The target is a 3-demethylubiquinone-9 3-methyltransferase from Bacillales, and the binder is a 67-residue minibinder. Every structure and binding outcome here is computed; none is measured.

Target sequence: MNGESYRAFAAVYDLLMEDIPYGRYAEWVREIAGPPENQKLLDVGCGTGVLTERFARDGYRVTGIDLSGDMLSVARERFNEAGLEGMFFEQAMQEMEGHSGYDLAVIAIDSLNYVTEVEEVAAVFKQVYSALNPGGRLLFDVHSPYKMTELFLDGPFTADLDGVSYIWHTYPGEEPLSVESEISFFIRRPDGLYVRQEEFHLQRTFTPDTYIRLLEEAGFAVRSVTADWTGDAPAENSERIFFHAVR

Starting design: MKKEKKVFFVGELNGLDYVWIEVTLDKDDPEVKLYYIDEDGDEVEFSISYEEFMKFLKEEYGVNLEL

Predicted complex (target, then binder):
């Protein structure tokens, strides 16, 4: 693999993320924020900009941040090809100084779970609070404790997709509610041969009560905590938990 | 010690639509290079000062990077 494979990587990434319900995320944001008109939206952990593009098409003025410059190069090209305006910064979400004036901040698709220390999660909420206007909203989702302690550990997980396959082994991490993932990707080249690539990931979640406490300590008022697209409060077997907080 | 901030942009700047940038910002570099496609379909490179670009970020996007 070489540096000129960034576009090939983005195509594989998009295929792997094909099952993500981007439309549901966009609808969730629109239901809470109302019509996009003149609202500035910060997409925290924007990756290659798929959800960011949906926000821009809906009429939000978007800015994205992500730790990966490679992801952001893809996001910029996506916007250019789509005829959309956007700005993207290579920043970690717990270290995103300099941002202000947003009406909405979104941390979607368990992006926050890659922040594994409670003090760093607190820093993320404080940074987002500072970036938002008074009355601005933070929306984010995380994996539930149930998913981390039960469902993720019921692996391995596999997929056989067009041009890419993977074997995803999961192990309990060292910290409570953490999961280590070892993912072997098998990626088809134009010549018909496959390249094996391995990735390591560490994710951690916290209880809803912990997230609420950290949000309140950062100055937010928590408006809702729901699960699994139901609009209902989390249950013991909920898998994904959604938060709406207001500055 | 200098912190590097990569910025990726596509949008309107100085009356030109779909100007794009993909750079590491450096306050010691006097110029930021930008690109757009003109009426004939040709890619055109132009520059603005680092100071002018930082002003644009602050005034148009509310971003005040500390480098």
């Amino acid at each position: 693999m070489n540096g000129e494979s960034y576009r090939a990587f983005a195509a594989v990434y998009d295929l792997l993320m094909e099952d993500i319900p981007y439309g549901r995320y966009a609808e969730w944001v629109r239901e809470i924020a109302g019509p996009p008109e003149n609202q500035k939206l910060l997409d925290v952990g924007c990756g290659t900009g798929v959800l960011t593009e949906r926000f821009a098409r809906d009429g939000y003025r978007v800015t994205g941040i992500d730790l990966s410059g490679d992801m952001l190069s893809v996001a910029r090209e996506r916007f250019n090809e789509a005829g959309l305006e956007g700005m993207f910064f290579e920043q970690a979400m717990q270290e995103m100084e300099g941002h202000s004036g947003y009406d909405l901040a979104v941390i979607a698709i368990d992006s926050l779970n890659y922040v594994t220390e409670v003090e760093e999660v607190a820093a993320v909420f404080k940074q987002v609070y500072s970036a938002l206007n008074p009355g601005g909203r933070l929306l984010f989702d995380v994996h539930s404790p149930y998913k981390m302690t039960e469902l993720f550990l019921d692996g391995p997980f596999t997929a056989d997709l067009d041009g890419v396959s993977y074997i995803w082994h999961t192990y309990p991490g060292e910290e409570p509610l953490s999961v280590e993932s070892e993912i072997s990707f098998f990626i088809r080249r134009p010549d018909g041969l496959y390249v094996r690539q391995e990735e390591f990931h560490l994710q951690r979640t916290f209880t809803p009560d912990t997230y609420i406490r950290l949000l309140e300590e950062a100055g937010f008022a928590v408006r809702s905590v729901t699960a699994d697209w139901t609009g209902d409060a989390p249950a013991e077997n909920s898998e994904r938990i959604f938060f709406h907080a207001v500055r | 010690m200098k912190k590097e901030k990569k910025v990726f942009f596509v949008g309107e700047l100085n009356g030109l639509d779909y100007v794009w940038i993909e750079v590491t910002l450096d306050k010691d570099d006097p110029e930021v290079k930008l690109y757009y496609i003109d009426e004939d379909g040709d890619e055109v490179e132009f520059s603005i000062s680092y100071e002018e670009f930082m002003k644009f970020l602050k005034e148009e996007y509310g971003v005040n990077l500390e480098l």

The binder's first strand pairs with a target strand, with backbone hydrogen bonds from binder Lys6, Phe8 and Val10 to target Glu90, Phe88 and Gly86, respectively. On one side, binder Phe8, Val10, Trp20 and Glu22 meet the target helix around Arg76. On the other, binder Val7, Phe9, the helix and the following loop cover target Met87 and Phe89.

## Candidate 1: position 20

The substitution p.Trp20Arg replaces a second-strand tryptophan that rests against target Arg76. Against the working design, it likely loses on binding and is dropped. The variant has no reliable modelled pose. Repulsion from target Arg76 may contribute in this setting.

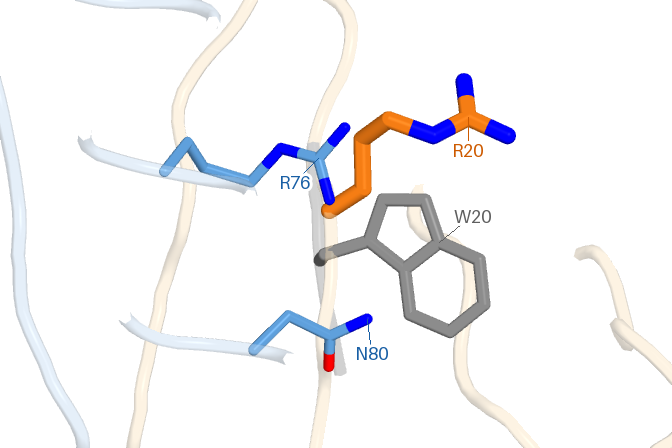
The p.Trp20Arg variant is laid onto the earlier pose, with the old side chain gray, the new one orange, and target Arg76 and Asn80 blue. In every panel, a dashed line is a polar contact in that particular model; the discussion ignores those that don't recur across predictions.

## Candidate 2: position 61

The p.Tyr61Trp variant alters a helix residue that touches target Met87 and hydrogen-bonds through its backbone to target Lys40. It is predicted to be the stronger binder and becomes the working design. Tryptophan keeps those contacts and adds target Arg61, Glu85 and Gly86, suggesting that its broader ring covers this surface better.

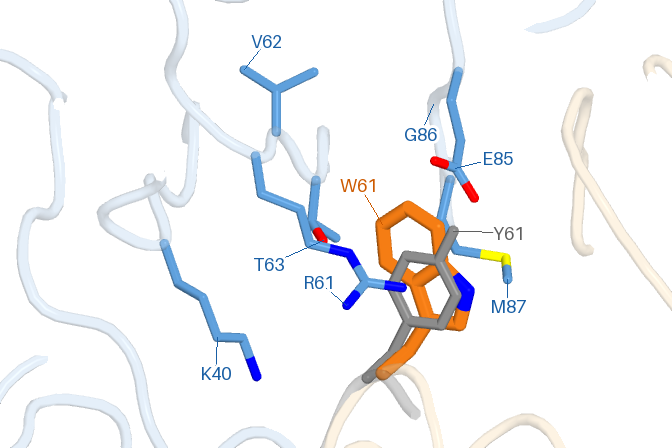
The p.Tyr61Trp site is shown with target Lys40, Arg61, Glu85, Gly86 and Met87.

## Candidate 3: position 63

Binder Val63, in the last loop, lies against target Phe89 and His99. Introducing p.Val63Asp sharply lowers predicted affinity, so valine stays. No dependable pose emerges, but burying a carboxylate against an aromatic patch is probably costly.

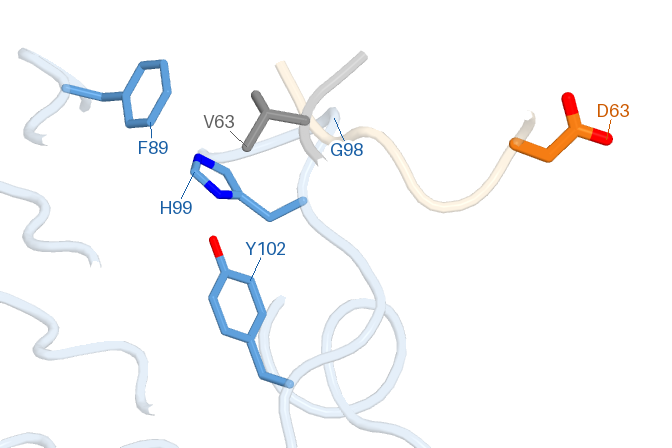
The p.Val63Asp variant is overlaid on the earlier pose beside target Phe89 and His99.

## Candidate 4: positions 5, 20 and 22

This candidate combines p.Lys5Ser, p.Trp20Lys and p.Glu22Lys. The loop lysine grazes target Gln91, while the second-strand tryptophan contacts target Arg76 and the glutamate hydrogen-bonds to target Ser73. Against the working design, the set likely loses heavily on binding and is discarded. Its placement is uncertain. Lysines near target Arg76 may be repelled, though no substitution can be blamed individually.

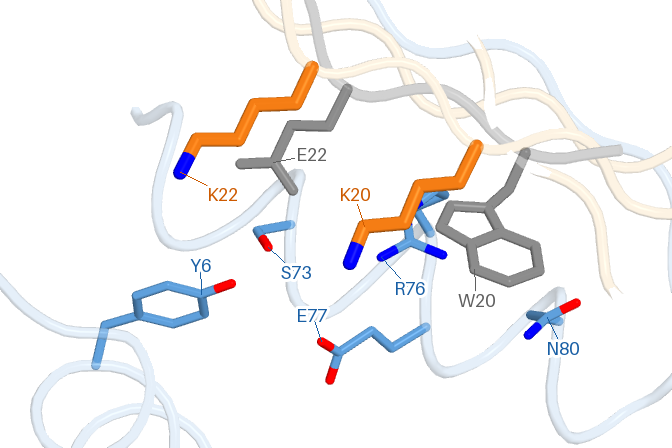
The p.Glu22Lys and p.Trp20Lys side chains appear on the earlier pose with target Ser73, Arg76 and Glu77.

## Candidate 5: position 8

The p.Phe8Glu variant replaces a first-strand ring nestled among target Gly69, Leu72, Ser73, Arg76 and Phe88. It is the weaker binder in prediction and is not kept. Glutamate preserves the strand pairing, hydrogen-bonds to target Ser73 and forms a salt bridge with target Arg76. It loses target Gly69, which binder Lys6 now reaches along with target Ser73. The polar gains apparently do not repay the lost aromatic packing.

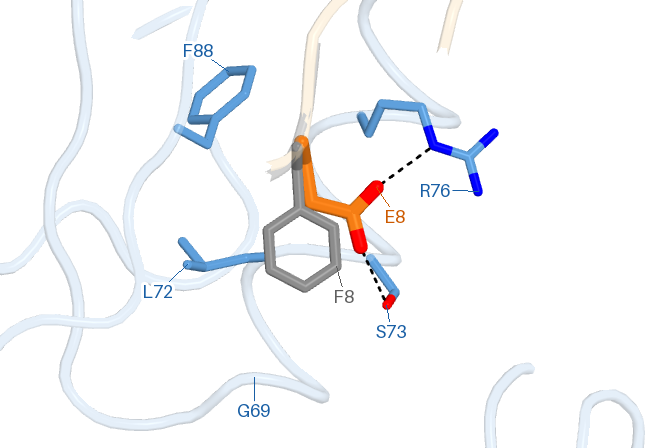
The p.Phe8Glu site is shown among target Gly69, Leu72, Ser73, Arg76 and Phe88.

## Candidate 6: positions 10, 21 and 22

In the binder's strands, Val10 sits against target Arg76, Phe79 and Asn80, Ile21 brushes target Arg76, and Glu22 hydrogen-bonds to target Ser73. Introducing p.Val10Tyr, p.Ile21Gln and p.Glu22Leu greatly lowers computed affinity, and none is retained. There is no trustworthy pose to inspect. Crowding by tyrosine and loss of the glutamate are both plausible causes.

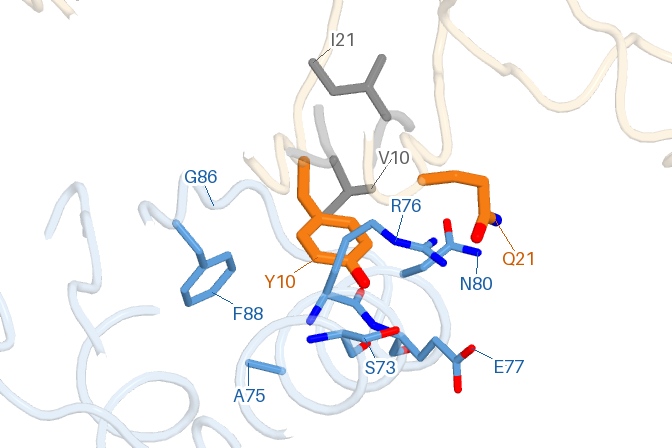
The p.Val10Tyr and p.Ile21Gln side chains are placed on the earlier pose near target Arg76, Asn80 and Gly86.

## Candidate 7: positions 18, 20 and 62

Here p.Tyr18Gln, p.Trp20Arg and p.Gly62Asn come together. The loop tyrosine touches target Gly83, the tryptophan meets target Arg76, and the glycine just past the helix bonds through its backbone to target Ser100. Against the working design, the combination likely wins on binding and is carried forward.

Binder Asn62 keeps the backbone bonding and adds a hydrogen bond to target Lys40. Binder Arg20 leans on target Asn80, while binder Gln18 only skims target Asn80 and Gly83. Elsewhere, binder Glu12 gains a backbone hydrogen bond to target Glu85, and binder Phe56 reaches target Met87. Since p.Trp20Arg alone is unfavorable, its companions probably offset it or change its setting.

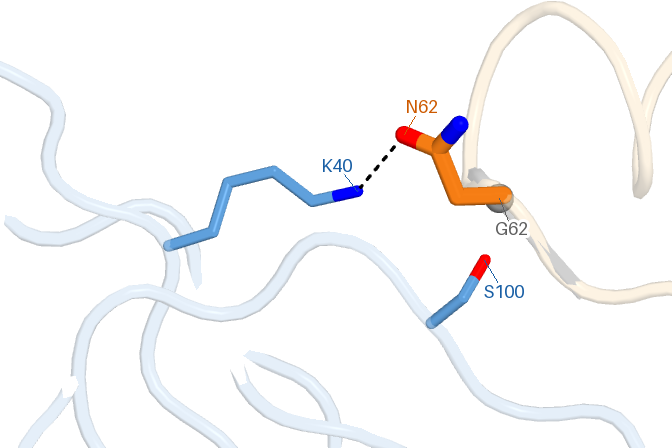
The p.Gly62Asn site is shown with target Lys40 and Ser100.

## Candidate 8: position 9

The p.Phe9Tyr variant adds a hydroxyl to the first-strand ring that contacts target Met87. It is predicted to be much the weaker binder and is set aside. Without a reliable pose, contacts cannot explain so large an effect.

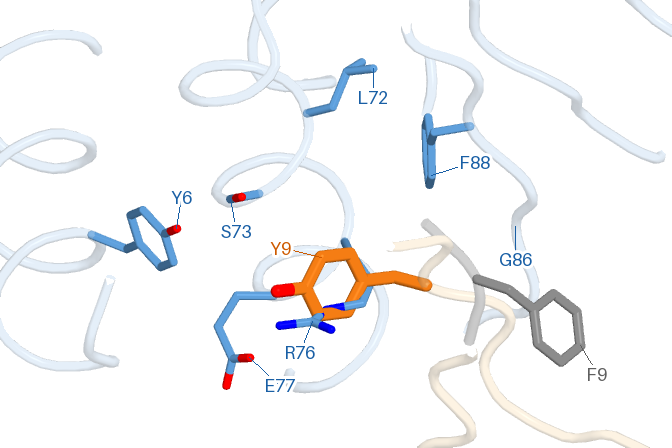
The p.Phe9Tyr variant is laid onto the earlier pose, with target Arg76, Gly86 and Phe88 among the residues drawn.

## Candidate 9: position 61

Binder Trp61 spans target Arg61, Glu85 and Met87, its backbone bonded to target Lys40. Introducing p.Trp61Phe steeply lowers expected affinity, so tryptophan remains. Phenylalanine reaches only target Met87, and the hydrogen bonds from binder Glu12 to target Glu85 and binder Asn62 to target Lys40 also disappear. The larger ring may therefore steady neighboring contacts too.

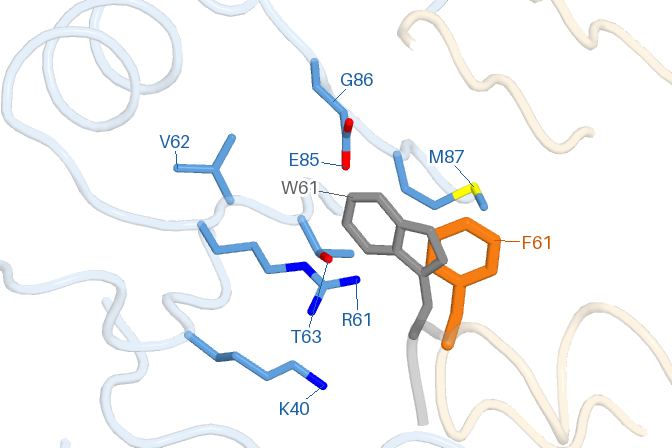
The p.Trp61Phe site is shown with target Lys40, Arg61, Glu85 and Met87.

## Candidate 10: position 5

The substitution p.Lys5Ile changes the loop residue before the first strand, which scarcely reaches target Gln91. Against the working design, it likely wins on binding by a wide margin and is adopted. Isoleucine settles against target Gln91. Its branched side chain may also favor an extended backbone where the strand pairing begins.

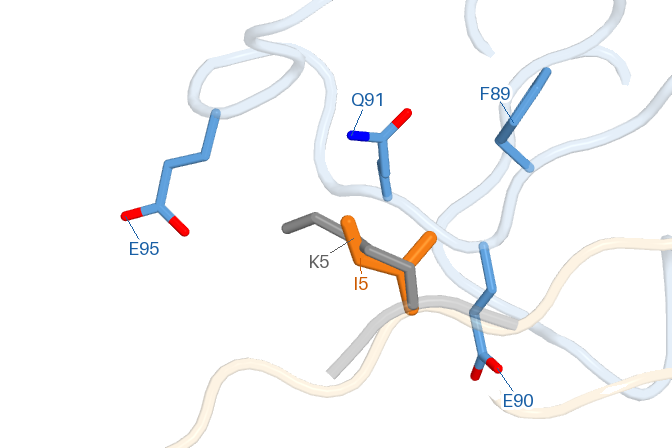
The p.Lys5Ile site is shown beside target Phe89, Glu90 and Gln91.

## Candidate 11: position 65

The p.Leu65Lys variant changes a leucine in the last loop that lies on target Phe89. It is computed to be a far weaker binder and is dropped. Its pose is unresolved, but as at binder position 63, charge probably suits this aromatic patch poorly.

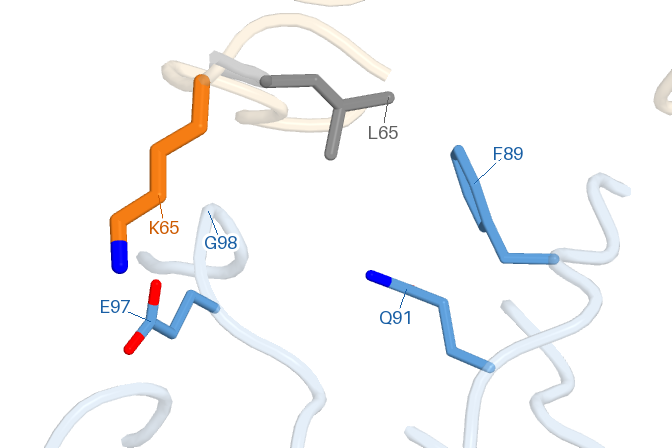
The p.Leu65Lys variant is overlaid on the earlier pose near target Phe89, Glu97 and Gly98.

## Candidate 12: position 9

Binder Phe9 still contacts target Met87, now in a design carrying Ile5. Introducing p.Phe9Tyr leaves predicted affinity about the same, and phenylalanine stays. Tyrosine hydrogen-bonds to target Glu85 and touches target Glu85, Gly86 and Met87, perhaps gaining only enough to pay for shedding water. The contrast with candidate 8 suggests that tolerance depends on the rest of the binder.

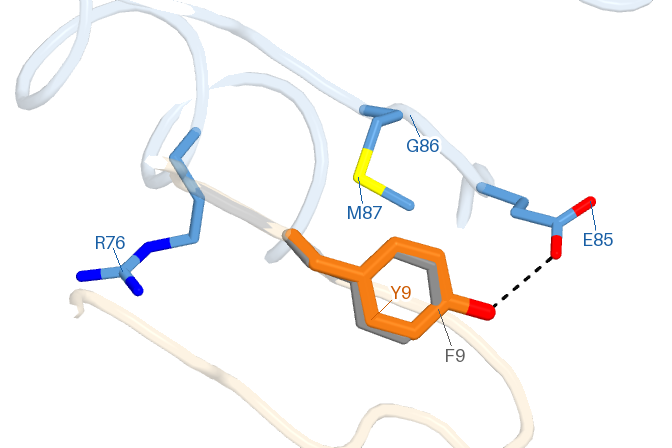
The p.Phe9Tyr site is shown with target Glu85, Gly86 and Met87.

## Candidate 13: positions 9, 18 and 61

This candidate joins p.Phe9Tyr, p.Gln18Lys and p.Trp61Tyr. The phenylalanine touches target Met87, the glutamine now hydrogen-bonds to target Asn80 and contacts target Gly83, and the tryptophan covers target Arg61, Glu85, Gly86 and Met87. Against the working design, the set likely loses on binding and is not kept. Both tyrosines hydrogen-bond to target Glu85, but the lysine only grazes target Asn80, and binder Tyr61 retains packing only with target Met87. Either loss could outweigh the new bonds.

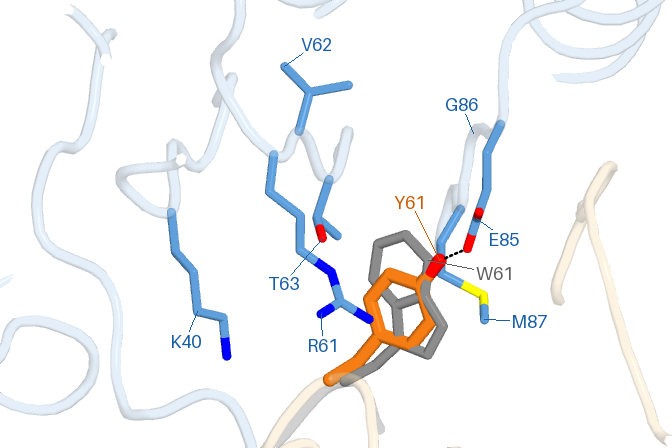
The p.Trp61Tyr site is shown with target Lys40, Arg61, Glu85 and Met87.

## Candidate 14: position 64

The p.Asn64Asp variant alters a loop residue whose backbone pairs with that of target Gly98. In prediction it is neither clearly stronger nor weaker, so asparagine stays. The same hydrogen bond persists, presumably because it does not need the side chain.

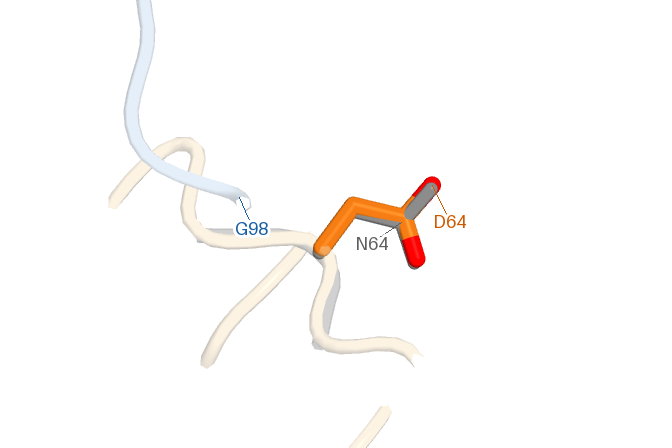
The p.Asn64Asp site is shown beside target Gly98.

## Candidate 15: position 66

Binder Glu66, near the chain's end, has no lasting contact with the target. Introducing p.Glu66Asp roughly keeps modelled affinity, and the working design stands. Aspartate is equally unengaged, as might be expected of a conservative change outside the interface.

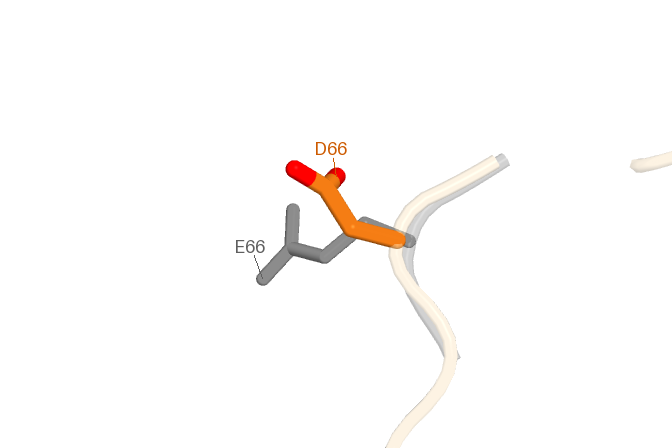
The p.Glu66Asp site is shown with no target residue near enough to draw.

## Candidate 16: positions 56, 60 and 62

The substitutions p.Phe56Val, p.Glu60Asp and p.Asn62Tyr affect the helix and following loop. The phenylalanine touches target Met87, the glutamate's backbone bonds to target Arg61, and the asparagine bonds to target Lys40 and Ser100. Against the working design, the set likely loses badly on binding and is discarded.

Binder Val56 and Asp60 hold no stable contacts. Binder Tyr62 meets target Arg61 and bonds through its backbone to target Lys40, leaving target Ser100 to binder Asn64. Binder Arg20 gains a salt bridge to target Glu77, but binder Phe8 loses its packing with target Phe88 and binder Gln18 its bonds to target Asn80. Such scattered changes suggest that the whole binder shifts.

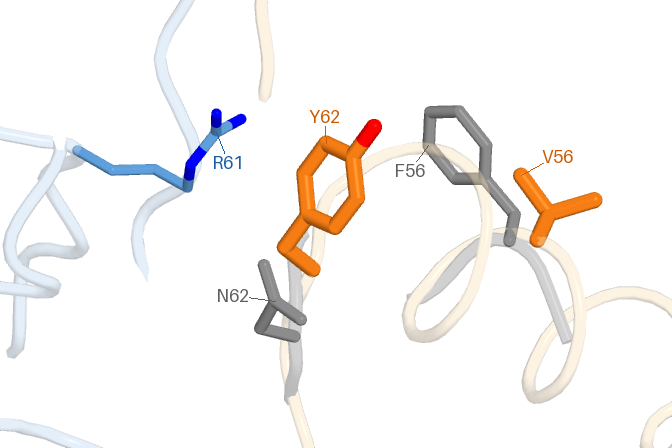
The p.Asn62Tyr and p.Phe56Val sites are shown with target Arg61, with the old binder laid onto the new pose.

## Candidate 17: positions 5, 20 and 61

This variant carries p.Ile5Leu, p.Arg20Trp and p.Trp61Phe. The isoleucine touches target Gln91, the arginine meets target Arg76 and Asn80, and the tryptophan covers the patch around target Arg61 and Met87. It is predicted to be the weaker binder and is dropped. Binder Leu5 still reaches target Gln91, but binder Trp20 loses target Asn80, binder Phe61 lies against target Met87 alone, and binder Ile21 loses a backbone bond to target Arg76. The smaller ring is a plausible contributor, given candidate 9.

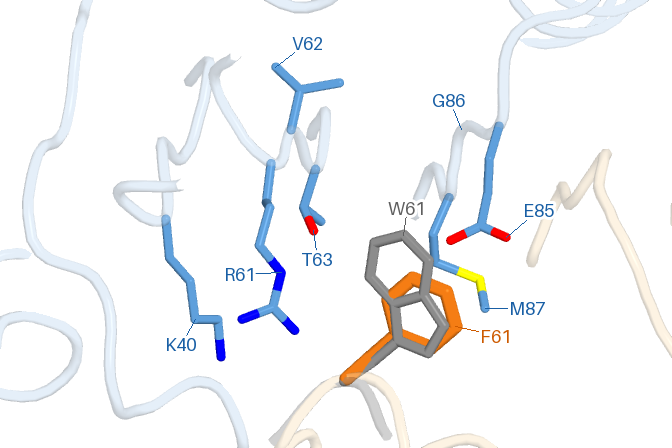
The p.Trp61Phe site in this combination is shown with target Lys40, Arg61, Glu85 and Met87.

## The resulting design

The best design is candidate 10, which carries p.Lys5Ile, p.Tyr18Gln, p.Trp20Arg, p.Tyr61Trp and p.Gly62Asn. It is predicted to bind far better than the start, with a confidently modelled interface.

Final sequence: MKKEIKVFFVGELNGLDQVRIEVTLDKDDPEVKLYYIDEDGDEVEFSISYEEFMKFLKEEWNVNLEL

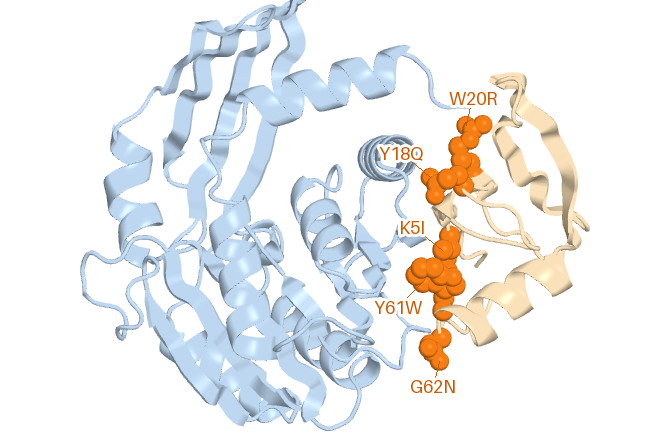
The whole final complex shows the target pale blue, the binder pale orange, and side chains that differ from the start as orange spheres.

The predictions favor a binder that pairs a strand with target Gly86 through Glu90 and covers both sides of it. Facing the target helix, they prefer aromatic Phe8 to an acid, and retain compact Val10 and acidic Glu22, though these two binder residues are changed only in combinations. Over target Met87 and Phe89, they favor nonpolar binder side chains, notably Val63 and Leu65. Isoleucine at binder position 5 and tryptophan at 61 have the clearest individual support, while polar Gln18, Arg20 and Asn62 are supported only as a group.

Binder positions 64 and 66 tolerate conservative changes, and tyrosine at 9 is neutral at best. The predictions argue against smaller rings at binder position 61, and against replacing nonpolar packing with charge at 8, 63 or 65, even where a new salt bridge can form.